# Fitting a minibinder to the globin domain of flavohemoprotein B

The surface our binder covers is mostly helical, a mix of nonpolar leucine, isoleucine, valine and proline with polar and charged side chains. It belongs to the globin domain of flavohemoprotein B from Dictyostelium discoideum.

Target sequence: MLSQKSIQIIKSTVPLLEKYGVEITSLFYKNMFEAQPQFLNIFNHSNQRNQKQPVALANTILQSAIHIEKLNEINLMPIVHKHVALGITPEMYPIVGAHLLGAMKTVMQDEATPEIMAAWTEAYRAVAQAFMDAEE

Starting minibinder, 89 residues: MTLLDRLEDLFDLVWDFFGFTNQPAVEEFSRIISDVAAAGGRFSPETKRRFRSFVERAKEELSRRDLTPLGEESFRFFMESAREILRKY

Predicted complex (target, then binder):
Amino acid sequence: MLSQKSIQIIKSTVPLLEKYGVEITSLFYKNMFEAQPQFLNIFNHSNQRNQKQPVALANTILQSAIHIEKLNEINLMPIVHKHVALGITPEMYPIVGAHLLGAMKTVMQDEATPEIMAAWTEAYRAVAQAFMDAEE
Amino acid sequence: MTLLDRLEDLFDLVWDFFGFTNQPAVEEFSRIISDVAAAGGRFSPETKRRFRSFVERAKEELSRRDLTPLGEESFRFFMESAREILRKY
Repeated sequence: MLSQKSIQIIKSTVPLLEKYGVEITSLFYKNMFEAQPQFLNIFNHSNQRNQKQPVALANTILQSAIHIEKLNEINLMPIVHKHVALGITPEMYPIVGAHLLGAMKTVMQDEATPEIMAAWTEAYRAVAQAFMDAEE
Repeated sequence: MTLLDRLEDLFDLVWDFFGFTNQPAVEEFSRIISDVAAAGGRFSPETKRRFRSFVERAKEELSRRDLTPLGEESFRFFMESAREILRKY
């Protein structure tokens, strides 16, 4: 479960995510597909989707941050089932997380304080663990 | 793109809008996807009416929200995609 400290820190990052979100997710996709070309077959089904993926993911991250206090209450199974149907496997979550958190650190630079990175790392791990547990 | 592919793309937006705030809406959309899949990837007249109704109710709720700029962009994309689905399928 996500700590109250991390919830407050994550909510405080909403203005940063509004400013930098699309840049973060654009860098995330660039780096991830360069390092893991095989992921293109899983995450890319059309040119329209590719052009909009960084914006879509940026909004997903932003909405998650806005509502992060509800993470412990909601039923994640609908979105878990979606990931399974796409062919996303448990071993992919640490790889994806490393690229996403790395892109956040790179883009936000000094604004990505150790406390912010620790809070987002905790949140990613909690969600990823729920997804991996449901797939096992 | 198939109808199911398009509906699965819309599911991501439905999750962004309602996953934290209106779980029943997520469940309703999931059932629409499931029913299309069970019908061989096609709308039945009943399932299409349910999709149309869902889209109108979603539009009403989202229009009342104070969305962020990214949320507004996602809302426009949701509506464009939903209208295309209703027109084409």

Every structure and outcome here is computed, and none has been checked by experiment. Each trial mutates the working design, meaning the best binder so far, and is judged against it.

## Trial 1: position 26

If you try V to F at position 26, what do you anticipate for binding?

Result: A predicted decline. Both side chains rest against target P78 from the binder's second helix, so the ring finds no new partner. Binder F20 also loses target L71, hinting that the bulk disturbs nearby packing.

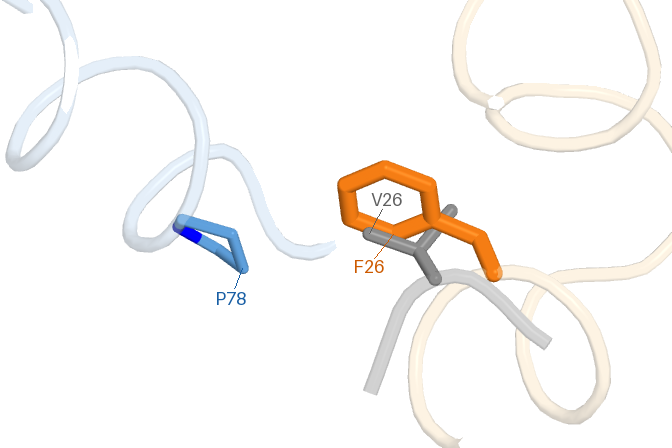
V to F at position 26 by target P78, with the old side chain gray, the new one orange and target residues blue. In every panel, a dashed line is a polar contact in that particular model; the text counts only contacts that most of the models share.

## Trial 2: position 21

Would you classify T to E at position 21 as affinity-enhancing, affinity-reducing or neutral?

Result: Neutral, as modelled. This loop residue keeps touching target H67 and adds a hydrogen bond to it. Binder E8 meanwhile loses its salt bridge to target K82, possibly offsetting the gain.

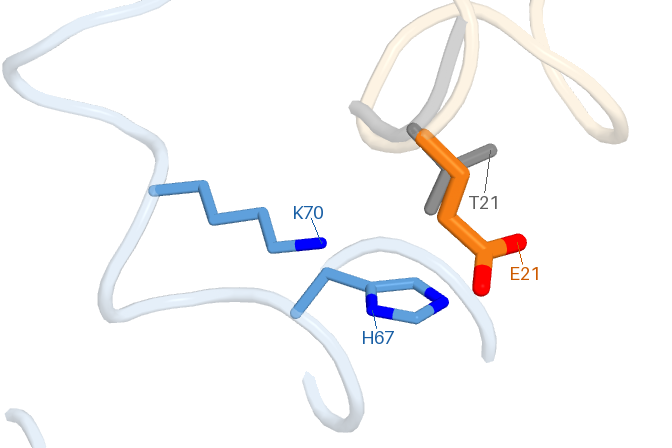
T to E at position 21, with target H67 and K70.

## Trial 3: position 16

Does D to A at position 16 weaken or strengthen binding?

Result: It strengthens predicted binding, and A16 enters the working design. In the first helix, aspartate hydrogen-bonds to target T60; alanine gives up that bond and sits against N59 and T60. Burying a carboxylate may cost more in lost hydration than the bond repays.

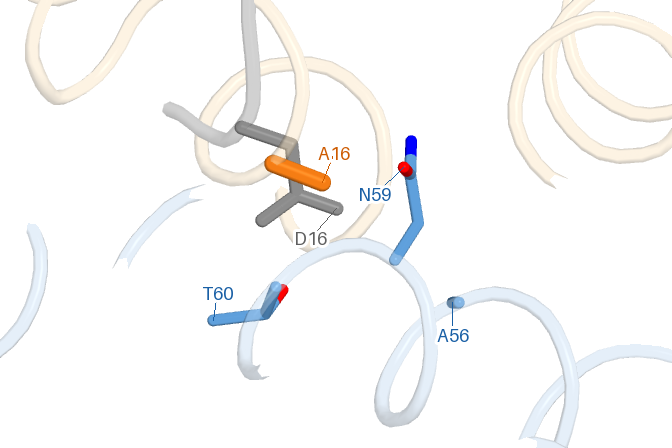
D to A at position 16, with target A56, N59 and T60.

## Trial 4: positions 15, 23, 53 and 77

Take W to V at position 15, Q to R at 23, S to R at 53 and F to A at 77. Is this predicted to be the better binder?

Result: No, predicted far worse. Binder W15 spans target I74, L76 and I79, whereas valine reaches only I79. Alanine at 77 lets go of target K52 and V55, R23 trades target I74 and N75 for the backbone of target E73, and position 53 stays off the interface. Lost aromatic packing is a likely cause, though the mutations are not separated here.

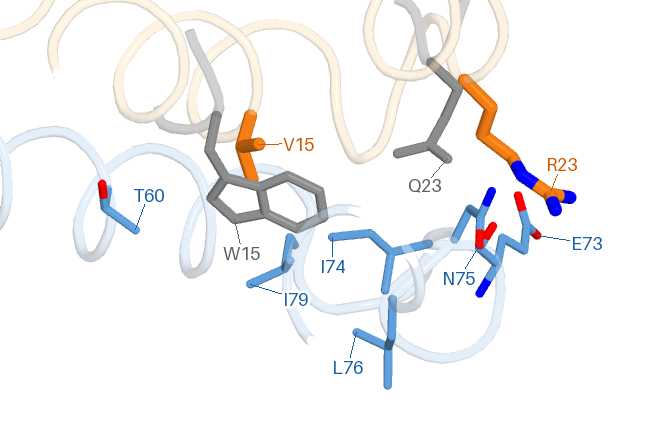
W to V at position 15 and Q to R at 23, with target E73, I74, N75, L76 and I79.

## Trial 5: position 77

Is F to L at position 77 an upgrade?

Result: No, more of a predicted sidegrade. Leucine, in the fourth helix, loses target K52 but keeps V55, suggesting that a medium-sized nonpolar side chain is enough.

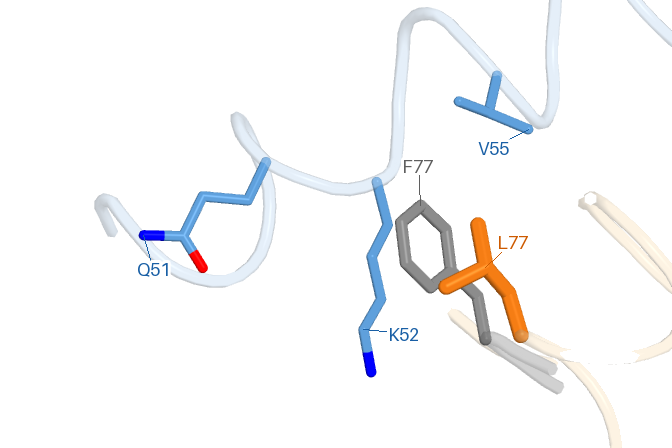
F to L at position 77, with target Q51, K52 and V55.

## Trial 6: position 30

What would you expect from S to M at position 30?

Result: Essentially no change in computed binding. Serine in the second helix only grazes target P78, and methionine, for all its length, does no more.

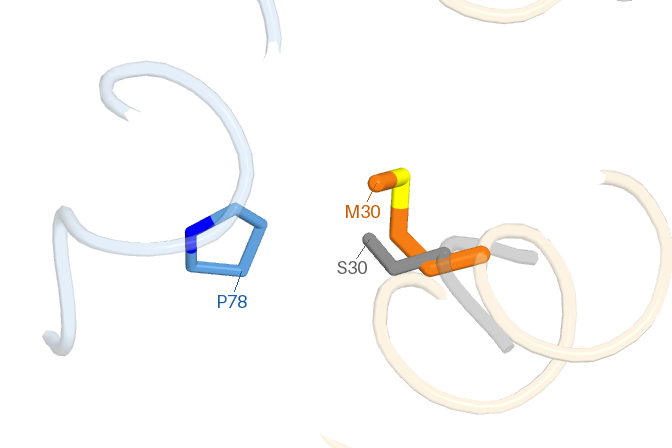
S to M at position 30, with target P78.

## Trial 7: position 30

Is S to D at position 30 affinity-enhancing, affinity-reducing or neutral?

Result: Predicted neutral, so serine stays. Aspartate settles against target P78 and hydrogen-bonds to H81, but that bond may do little more than replace bonds to water.

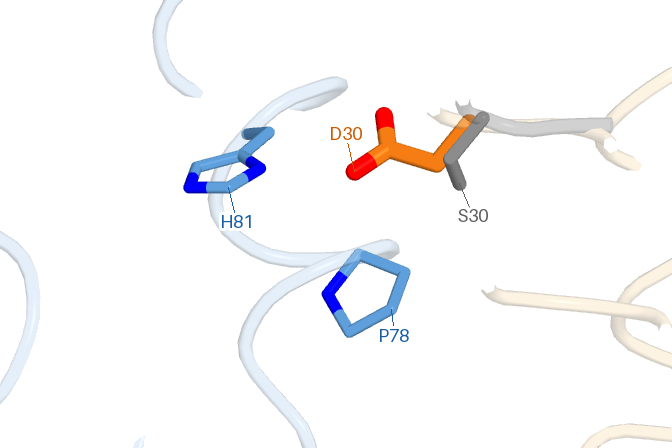
S to D at position 30, with target P78 and H81.

## Trial 8: position 19

Will G to W at position 19 weaken or strengthen binding?

Result: It weakens modelled binding. The loop glycine just brushes target I74, while tryptophan meets T60, S64, I74 and L76. Those added contacts do not explain a decline; perhaps so large a ring strains the loop.

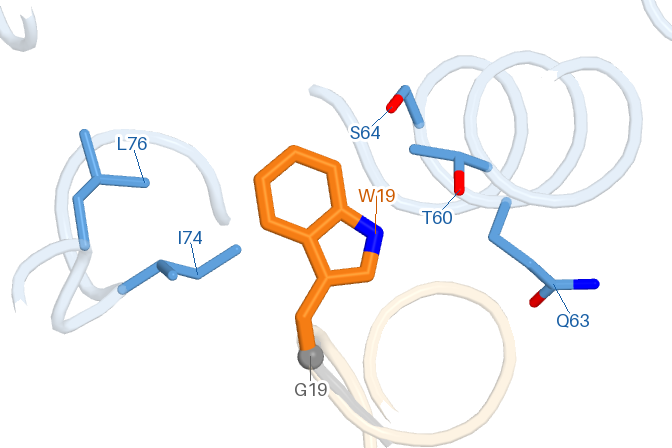
G to W at position 19, with target T60, S64, I74 and L76.

## Trial 9: position 20

Does F to R at position 20 give the better predicted binder?

Result: No, predicted worse. From the loop, phenylalanine lies across target Q63, S64, H67, K70 and I74. Arginine adds a hydrogen bond to S64 but loses K70, and its positive charge probably suits this partly nonpolar, lysine-edged patch poorly.

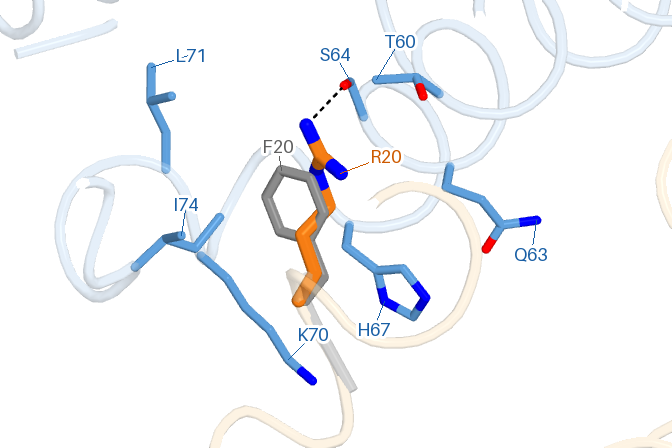
F to R at position 20, with target Q63, S64, H67, K70 and I74.

## Trial 10: position 11

Is F to Y at position 11 an upgrade?

Result: No, a predicted downgrade. Either ring reaches from the first helix to target P78, I79 and K82, and tyrosine also hydrogen-bonds to the I79 backbone. Fitting a hydroxyl into this largely nonpolar spot may cost more than it returns.

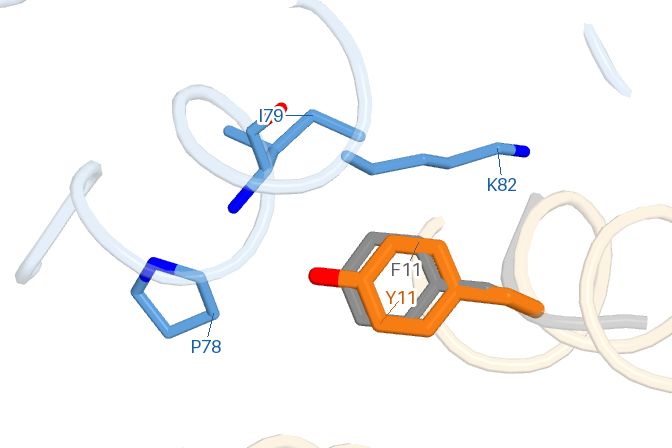
F to Y at position 11, with target P78, I79 and K82.

## Trial 11: positions 6, 9, 11 and 70

What do you anticipate from R to Y at position 6, D to Y at 9, F to I at 11 and L to N at 70?

Result: A decline in predicted binding. Binder I11 loses target I79, and N70 replaces leucine's packing against target A58, N59 and L62 with a backbone hydrogen bond to N59. Binder Y9 exchanges a salt bridge to target R49 for contacts with Q48, K52 and A56, while position 6 remains marginal. Thinner packing at 11 and 70 may matter, but no single mutation can be blamed.

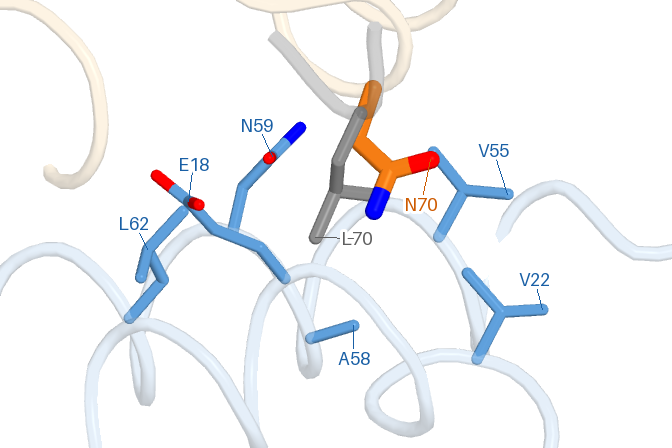
L to N at position 70, with target A58, N59 and L62.

## Trial 12: position 23

How would you class Q to M at position 23: enhancing, reducing or neutral?

Result: Neutral for computed affinity. Methionine in the second helix still touches target N75, but loses I74 and the hydrogen bond to the N75 backbone. That bond appears dispensable.

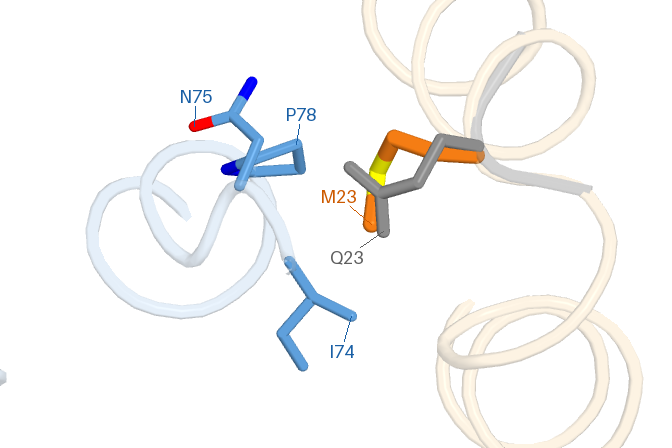
Q to M at position 23, with target I74, N75 and P78.

## Trial 13: position 8

Does E to Y at position 8 weaken or strengthen binding?

Result: It strengthens predicted binding, and Y8 joins the working design. Glutamate in the first helix contacts only target K82, whereas tyrosine extends to A85 and L86 too. The ring plausibly covers nonpolar surface that a carboxylate cannot use.

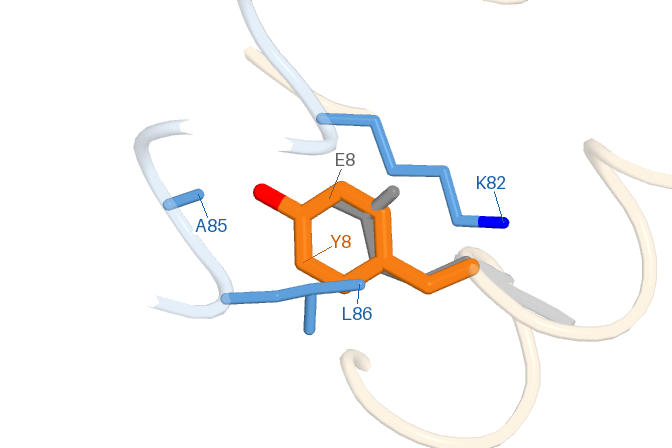
E to Y at position 8, with target K82, A85 and L86.

## Trial 14: position 16

Is A to L at position 16 predicted to bind better?

Result: No, predicted worse. Leucine keeps target N59 and T60 and adds A56, but binder L13 loses A56 and binder Y8 loses target L86. Since alanine also beats aspartate, this site seems to prefer a small side chain.

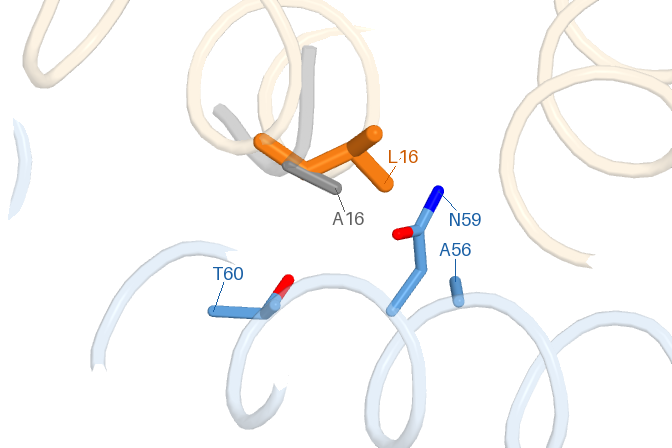
A to L at position 16, with target A56, N59 and T60.

## Trial 15: position 15

Would you call W to P at position 15 an upgrade?

Result: No, a modelled downgrade. Like valine earlier, proline keeps target I79 and loses I74 and L76. Lacking a backbone amide hydrogen, it may also distort the first helix.

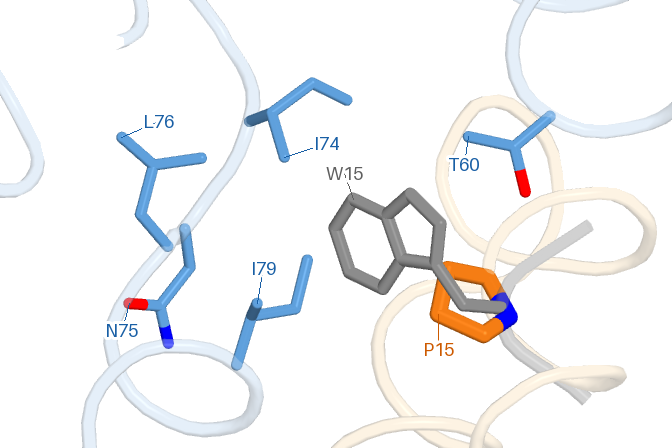
W to P at position 15, with target I74, L76 and I79.

## Trial 16: positions 5, 20, 73 and 77

What would you expect from D to H at position 5, F to I at 20, E to V at 73 and F to E at 77?

Result: A predicted decline. Position 5 moves from target H45 to S46, and I20 swaps target Q63 and S64 for K70 and L71. Binder V73 scarcely reaches target V55, while E77 loses target Q51 and puts a charge beside V55. Removing the two rings may hurt, but the effects are entangled.

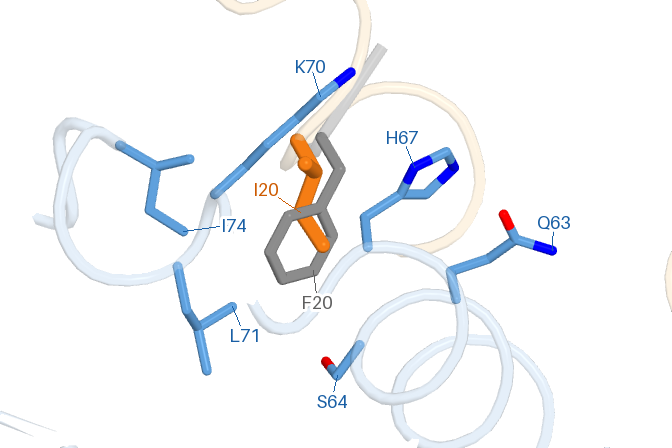
F to I at position 20, with target Q63, S64, H67, K70, L71 and I74.

## Trial 17: positions 6, 19, 30 and 74

Combine R to E at position 6, G to V at 19, S to D at 30 and S to A at 74. Is that affinity-enhancing, affinity-reducing or neutral?

Result: Predicted to be slightly affinity-enhancing, and all four are kept. Glancing contacts become firmer: binder V19 on target I74, binder A74 on target N59, and binder D30 on target P78 and H81, with a hydrogen bond to the histidine. Position 6 has no steady contact either way. D30 alone is neutral in trial 7, and the small gain can be credited only to the set.

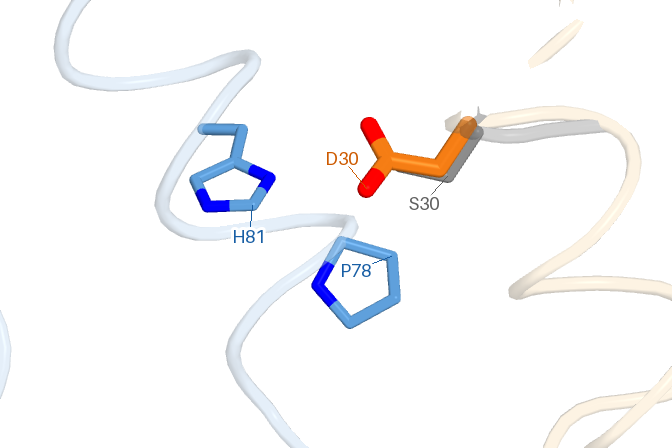
S to D at position 30, with target P78 and H81.

## What this target wants from a binder

The best design overall comes from trial 17 and is predicted to bind far better than the start. Its changed residues are E6, Y8, A16, V19, D30 and A74.

Final sequence: MTLLDELYDLFDLVWAFFVFTNQPAVEEFDRIISDVAAAGGRFSPETKRRFRSFVERAKEELSRRDLTPLGEEAFRFFMESAREILRKY

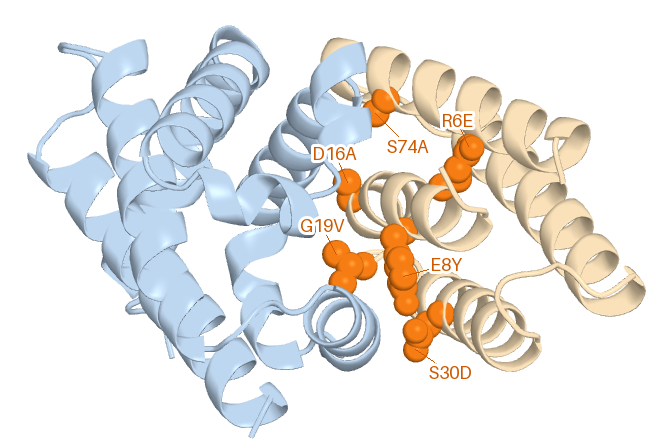
The final complex, target pale blue and binder pale orange, with side chains that differ from the start as orange spheres.

The predictions favor an aromatic core: binder F11 on target P78, I79 and K82, binder W15 on target L76 and I79, and binder F20 on the patch around target H67 and I74. The individually supported gains are tyrosine at 8, reaching target A85 and L86, and a small, uncharged alanine at 16, facing target N59 and T60.

Around that core, binder D12 keeps a salt bridge to target K82, and the fourth helix supplies nonpolar packing through L70 and either phenylalanine or leucine at 77. Positions 21, 23 and 30 tolerate the single mutations tried.

The predictions argue against large side chains at 16, 19 and 26, a hydroxyl at 11, arginine at 20 and proline at 15. On this surface they favor well-fitted nonpolar packing over an extra hydrogen bond.